A nanobody against an Arthrobacter tail terminator

The surface covered by the starting nanobody centred on the end of a helix and the loop leaving it, with a second helix and a strand alongside. It belonged to a tail terminator from Arthrobacter, possibly just one domain of that protein. All structures and binding outcomes here were computed, and none was checked by experiment.

Target sequence: MTVVYGSTGFRIRLLTAIGQYLGTAQVGRWMTSGTYLSTDTAITIDVLPATPDKGIAMTLYPVSDSLGTDTVIGLQLRIRGKANDRISDKDIVDRAFDALHGVNGITLDGIPIVLIEHKSGAALGPDGNNRLEHTANYYITLTRTGPNRDD

Starting nanobody: EVQLQASGGGLVQAGGSLRLSCAASGRTDNLGYMAWFRQAPGKEREFVTAIFWPVGITSYTDSVKGRFTISRDNAKNTVYLEMNSLKPEDTAVYYCATIGIGYSYDPEDPENYAYWGQGTQVTVSS

Structure prediction before any mutation:
């Protein structure tokens, strides 16, 4: 049997699939190579880059994982707007909400998504460059298979 | 590999209404945008409306806002275009198109769409 490389493990595979999804929904720009434009909202894993100003960093955390068919994984978005601007950060938060809240019955990179729900968020105030930041947390209920999981 | 089947076109008088349908078959588990474009004789294909399949976010070209409504039926993998207050300038072949979830795309740019239906004629008489 030939293994098809395109994923390295579940966590990175899921983050990549969410990045592609948010990019398609025009919440921001997901790139695997190259340089973001100054006008982009950069979608990244874990870390907001120094530039461009606008960004969405994605982090996963466990919520619940039984040996049954469904798993709940937390997705935190750390969102940053343009410097000296009070609008773009909120626009990004709202676009992300519209794209993620209530998603059900789709498959992302072969991972069946049962439901995505917004759970919490916070305004974090400005960073050192006067760019407003937020967190937004979503629970992703999904089906995950593995060697020790129920059918 | 998605196949699209557009239907519902016809002849209608100005001020009238039509409903177009676009049914998707094949690999429908990764649908991103589904859109309607139209092409009048001698003109370039132009964007009419799109819906982002997973959550139903819509966009419309200015000339159809308030008159046309796009909607979806997830169970049937079908989008509909309700066209009201039709004008002679709405006369065109209407094409549905789709693209899967992937990279950031401009949903109004026809060059970004991978799969196209064959089109359905809408004729609005004055």
């Amino acid at each position: 049997m030939t293994v098809v490389y395109g994923s390295t493990g579940f966590r990175i595979r899921l983050l990549t699939a969410i990045g592609q999804y948010l990019g398609t929904a025009q919440v921001g720009r997901w790139m695997t190579s190259g340089t973001y434009l100054s006008t982009d909202t950069a979608i990244t894993i874990d870390v907001l880059p120094a530039t461009p100003d606008k960004g969405i960093a994605m982090t996963l955390y466990p919520v619940s994982d039984s040996l049954g068919t469904d798993t709940v994984i937390g997705l935190q978005l750390r969102i940053r707007g343009k410097a000296n601007d009070r609008i773009s950060d909120k626009d990004i938060v709202d676009r992300a909400f519209d794209a993620l809240h209530g998603v059900n019955g789709i498959t992302l990179d072969g991972i069946p998504i049962v439901l995505i729900e917004h759970k919490s968020g916070a305004a974090l105030g400005p960073d050192g460059n006067n760019r407003l930041e937020h967190t937004a947390n979503y629970y992703i209920t999904l089906t995950r298979t593995g060697p020790n999981r129920d059918d | 590999e998605v196949q699209l089947q557009a239907s519902g076109g016809g002849l209608v008088q100005a001020g009238g209404s039509l409903r177009l349908s676009c049914a998707a078959s094949g690999r429908t588990d990764n649908l991103g945008y589904m859109a309607w474009f139209r092409q009048a004789p001698g003109k370039e294909r132009e964007f009419v409306t799109a819906i982002f399949w997973p959550v139903g976010i819509t966009s419309y070209t200015d000339s159809v806002k308030g008159r046309f409504t796009i909607s979806r039926d997830n169970a049937k993998n079908t989008v509909y275009l309700e066209m009201n207050s039709l004008k002679p300038e709405d006369t065109a072949v209407y094409y549905c198109a789709t693209i899967g979830i992937g990279y950031s795309y401009d949903p109004e740019d026809p060059e970004n769409y991978a799969y196209w239906g064959q089109g359905t004629q809408v004729t609005v008489s004055s």

Numbering runs sequentially along each chain, without an antibody scheme. Each mutant was built on the running best, initially the starting nanobody, and compared with it.

Mutant 1. The edits were D to W at position 29, which grazed target T107 from CDR1, and P to E at position 107, which rested on target Q26 from CDR3. Predicted binding was greatly reduced, and no reliable pose emerged. Either the bulky indole or the loss of proline's rigidity could have been responsible.

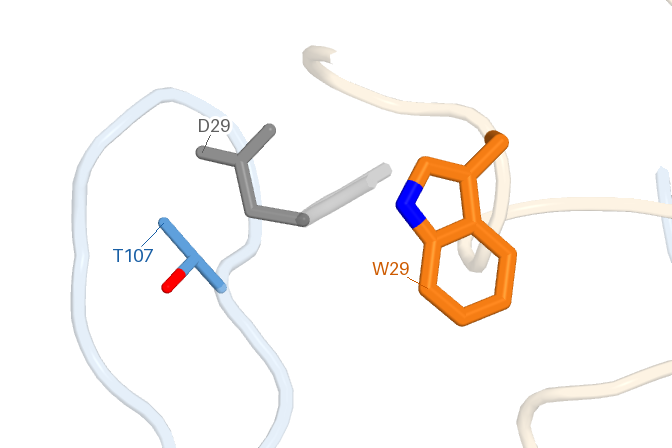
D to W at position 29, overlaid on the earlier pose near target T107, with the old side chain gray, the new one orange and target residues blue. The close-ups each come from a single predicted structure, whose polar contacts are dashed; only those that persist from model to model count as bonds in the text.

Mutant 2. In CDR3, S to N at position 104 replaced a serine that hydrogen-bonded to the backbone of target G23 and G28. The modelled interaction got much stronger, making this the running best. Asparagine packed on target R29 and bonded to the W30 backbone, probably because its longer side chain reached further along that loop. Binder D29 also settled against target T107.

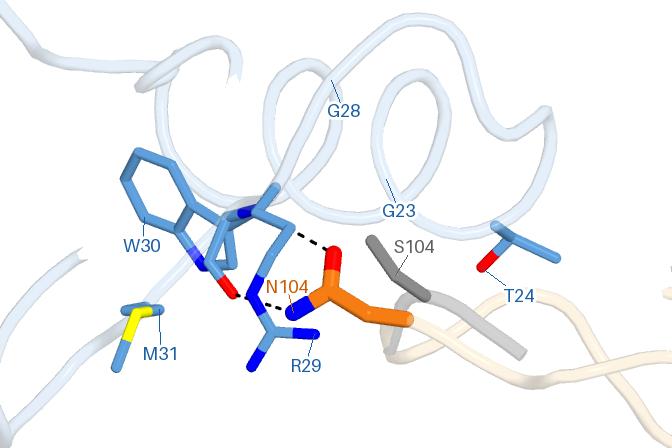
S to N at position 104, with target G23, G28, R29 and W30.

Mutant 3. P to G at position 54 removed a CDR2 ring that lay against target Y21 and I106. Predicted affinity was lower. Glycine only brushed those residues, suggesting that the patch needed nonpolar bulk or a stiffer loop. Binder I101 traded its packing on target L108 for Q20, and binder D29 lost a backbone bond to target T107.

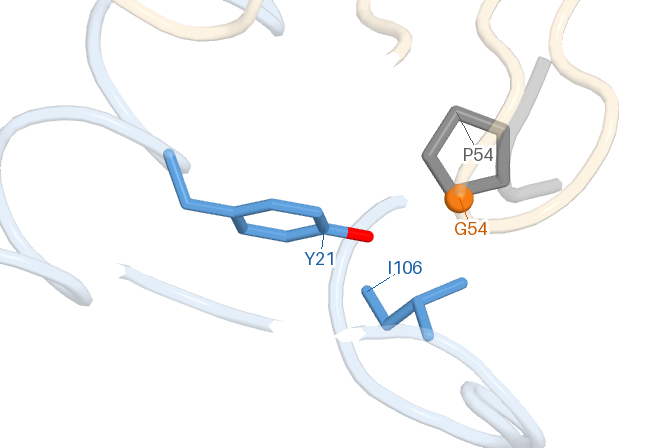
P to G at position 54, with target Y21 and I106.

Mutant 4. F to N at position 52, where the ring covered target Y21, T24 and A25, came with P to L at position 107, over target Q26. The pair was predicted to be strongly deleterious, and the complex could not be placed with confidence. A small amide seemed a poor cover for that largely nonpolar patch, though the proline was lost too.

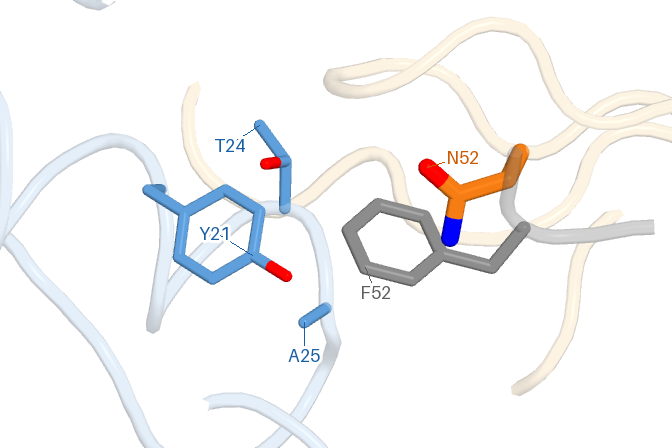
F to N at position 52, with target Y21, T24 and A25.

Mutant 5. I to R at position 101 altered a CDR3 residue nestled against target Y21 and L108. Predicted affinity fell sharply, with no dependable pose. A long, charged side chain was probably hard to accommodate between those hydrophobic neighbours.

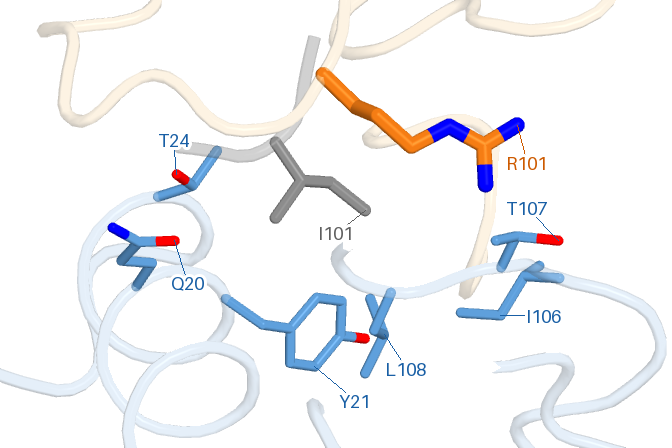
I to R at position 101, with target Y21, L108 and nearby residues.

Mutant 6. G to D at position 102 added a side chain where the binder's backbone hydrogen-bonded to target T24. The modelled interaction got far weaker, and its geometry became uncertain. So close to the helix, there may have been no room for a carboxylate.

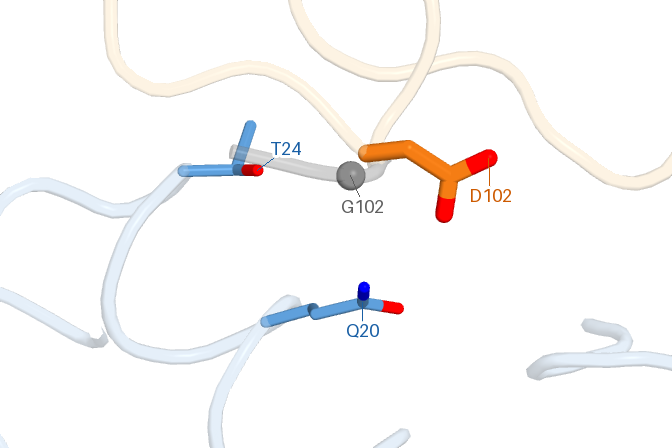
G to D at position 102, with target Q20 and T24.

Mutant 7. The same glycine, with its bond to target T24, was changed again by G to P at position 102. This was predicted to be highly deleterious and gave no credible pose. Since an uncharged residue also did badly, the position probably depended on glycine's small size or backbone freedom.

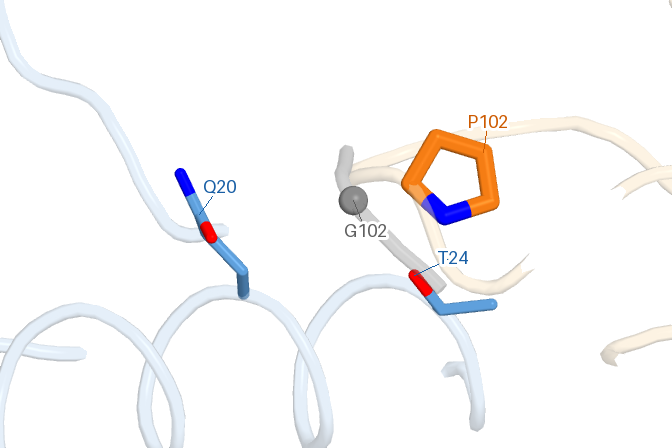
G to P at position 102, with target Q20 and T24.

Mutant 8. This combined Y to D at position 33, I to Y at position 57, G to N at position 102 and Y to K at position 103. Binder Y33 had bonded to target T24 and Q26, I57 had touched target D98, and the other two had held target T24 through their backbones. Predicted binding was severely reduced, leaving no trustworthy pose. Losing the glycine might have sufficed, but the edits could not be separated.

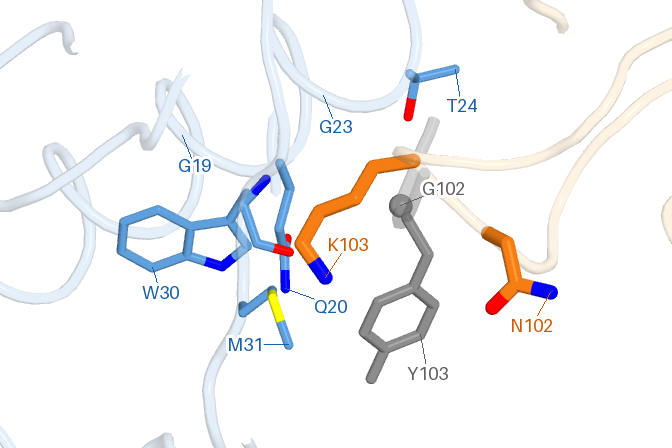
Y to K at position 103 and G to N at position 102, overlaid on the earlier pose near target Q20, G23, T24 and W30.

Mutant 9. Y to L at position 33 and Y to H at position 105 replaced tyrosines that both packed on target T24, the first also bonding to its backbone and to Q26. Predicted affinity was much lower. Leucine kept the packing but could not make the hydroxyl's bonds, a plausible cost. Histidine gave up target T24 for a backbone bond to Q26, and binder D29 came away from target T107.

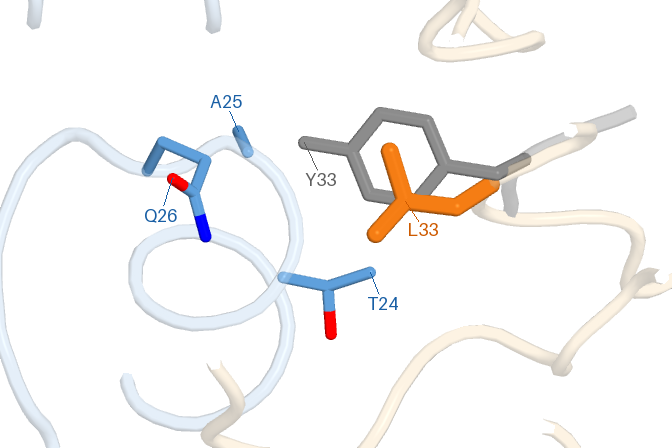
Y to L at position 33, with target T24, A25 and Q26.

Mutant 10. Y to G at position 103 stripped the ring from a residue that bonded to target T24 through its backbone. Predicted binding was improved, and this became the running best. The same bonds remained, so the contacts did not explain the gain. Perhaps glycine let the loop sit with less strain.

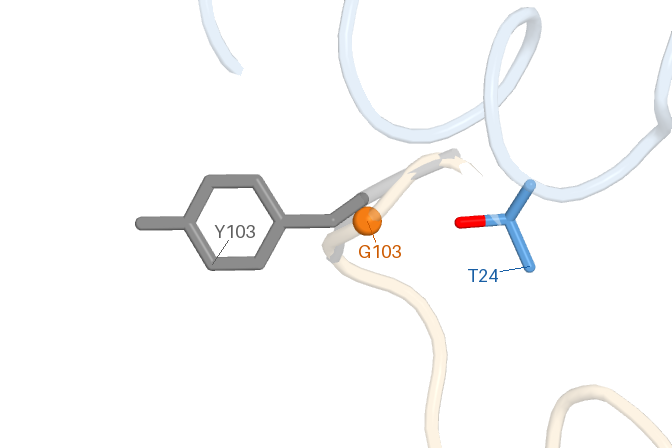
Y to G at position 103, with target T24.

Mutant 11. Y to G at position 105 took away a ring that leaned on target T24. The modelled interaction got weaker. Glycine made a backbone bond to target Q26, but binder Y33 lost its hold on target T24 and merely packed on Q26. The missing side chain may have both covered the threonine and supported Y33.

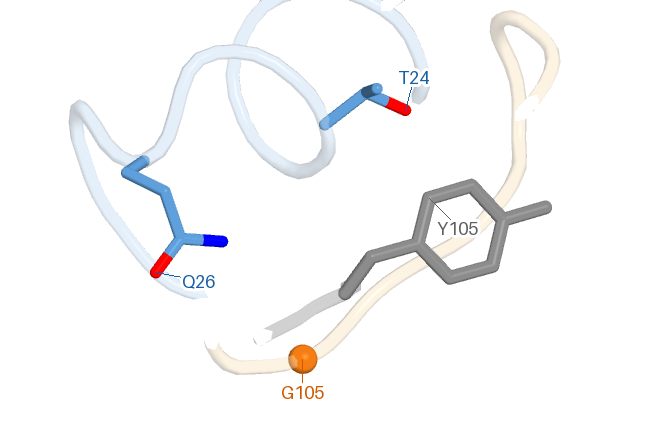
Y to G at position 105, with target T24 and Q26.

Mutant 12. V to T at position 55 put a hydroxyl on a side chain touching target A99. The edit was predicted to be roughly neutral and was not kept. Threonine preserved the packing, presumably because it shares valine's shape, although binder D29 lost its backbone bond to target T107.

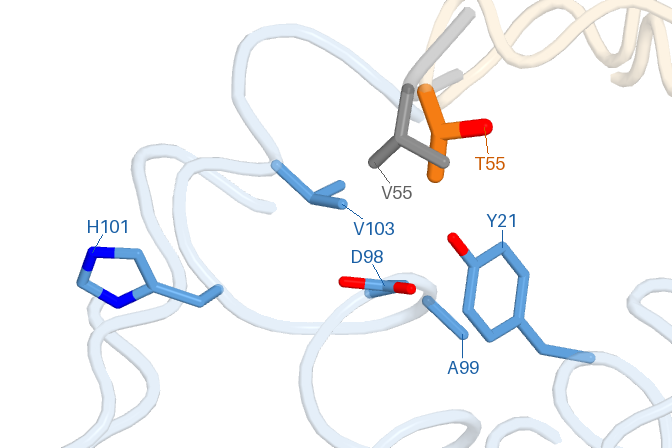
V to T at position 55, with target A99 and its neighbours Y21, D98 and V103.

Mutant 13. P to A at position 107 opened the ring that sat on target Q26. Predicted affinity dropped steeply. Alanine scarcely reached the glutamine, and a new backbone bond from binder Y105 to target Q26 did not compensate. Proline probably supplied both packing and loop shape, which could also have mattered in mutants 1 and 4.

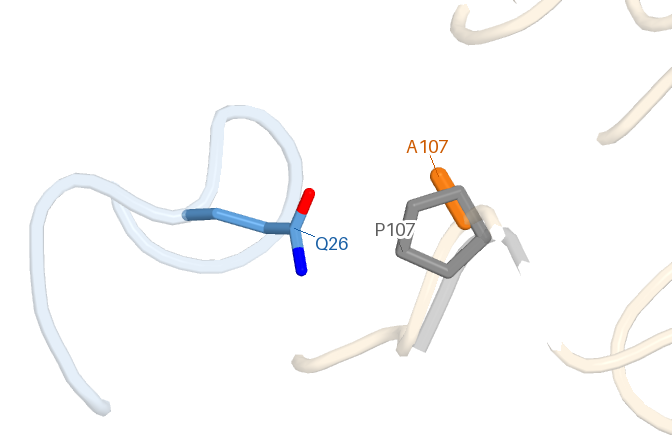
P to A at position 107, with target Q26.

Mutant 14. V to T at position 55, on target A99, was joined by Y to I at position 105, on target T24. With them came I to V at position 99 and N to E at position 112, neither in steady contact with the target. The set was predicted to be beneficial, and all four entered the running best. Threonine and isoleucine kept the earlier packing, while binder G103 gained a backbone bond to target Q20. With threonine about neutral alone, the CDR3 edits may have reseated the loop, though none was isolated.

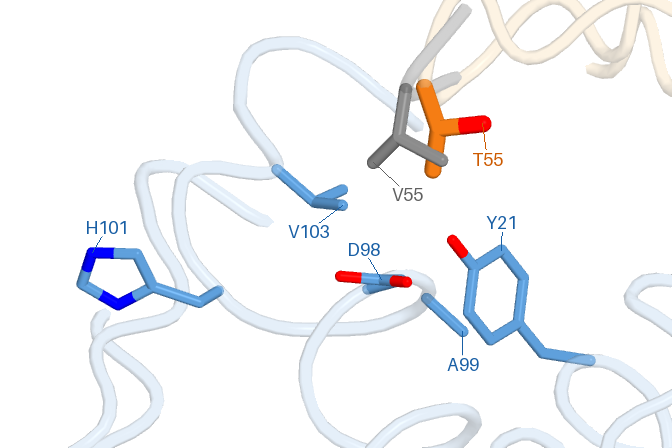
V to T at position 55, with target Y21, D98, A99, H101 and V103.

Mutant 15. F to M at position 52, over target Y21, T24 and A25, was paired with G to A at position 103, whose backbone bonded to target Q20 and T24. The modelled interaction got considerably weaker. Methionine kept the phenylalanine's partners, whereas alanine lost the backbone bonds. That pointed to position 103, without clearing the methionine.

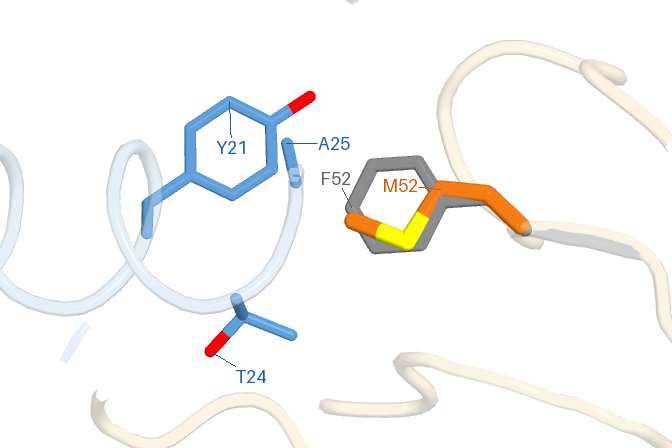
F to M at position 52, with target Y21, T24 and A25.

Mutant 16. G to A at position 103, at target Q20 and T24, now accompanied P to Q at position 54, on target Y21 and I106. Predicted binding was greatly reduced. Glutamine retained the proline's partners, and binder D29 gained a bond to target T107. Alanine held target T24 but again lost Q20, hinting that this bond relied on glycine, though alanine was never tried alone.

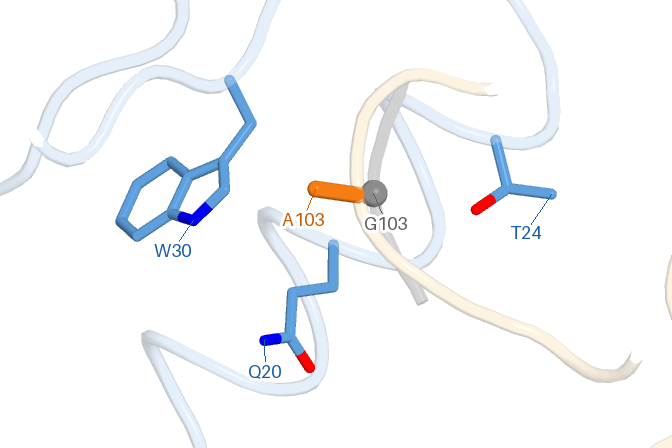
G to A at position 103, with target Q20, T24 and W30.

Mutant 17. The edits were I to R at position 57, which lay on target D98, and G to L at position 100, which skimmed target T24. Predicted affinity was higher, and both were kept. Arginine hydrogen-bonded to target Q26 and the A25 backbone, suiting a helix end where carbonyls tend to be exposed. Binder D29 added a bond to target T107. Leucine made no lasting target contact, but could have helped by shaping CDR3.

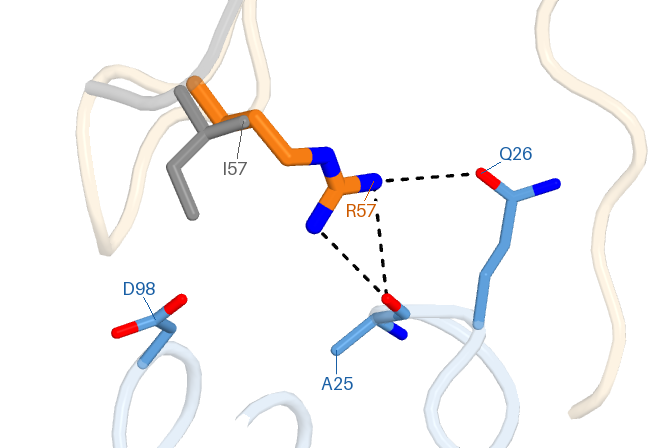
I to R at position 57, with target A25, Q26 and D98.

Mutant 17 was the best design overall, carrying the edits from mutants 2, 10 and 14 as well. Its modelled interface was confident, and its predicted binding was much improved over the start.

Final nanobody: EVQLQASGGGLVQAGGSLRLSCAASGRTDNLGYMAWFRQAPGKEREFVTAIFWPTGRTSYTDSVKGRFTISRDNAKNTVYLEMNSLKPEDTAVYYCATVLIGGNIDPEDPEEYAYWGQGTQVTVSS

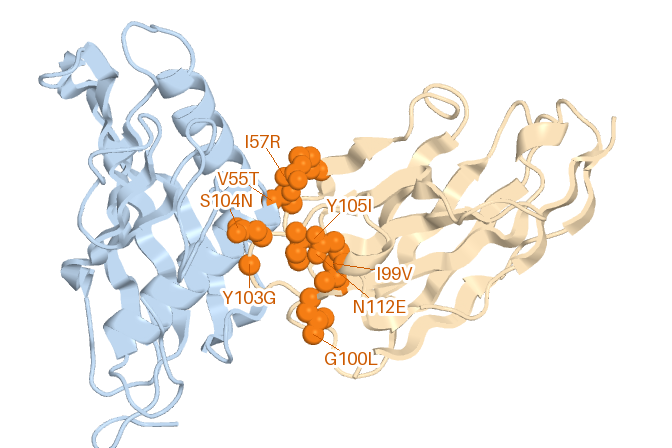
The final complex, with the target pale blue, the binder pale orange and side chains that differ from the start as orange spheres.

On this target, the predictions favored a binder that closely surrounded T24 and covered the hydrophobic patch of Y21, I106 and L108. In the binder, that meant nonpolar side chains at F52, P54 and I101, glycines at 102 and 103 to bring the backbone against the helix, and a packing residue such as isoleucine at 105. Around the adjoining target loop, they favored binder Y33 and N104 for hydrogen bonds and P107 for packing, with R57 supported only as part of a pair. Binder position 55 accepted valine or threonine. They disfavored charge at 101, replacing glycine at 102, trimming 54, 105 or 107, and, less certainly, alanine at 103 or loss of the tyrosine at 33.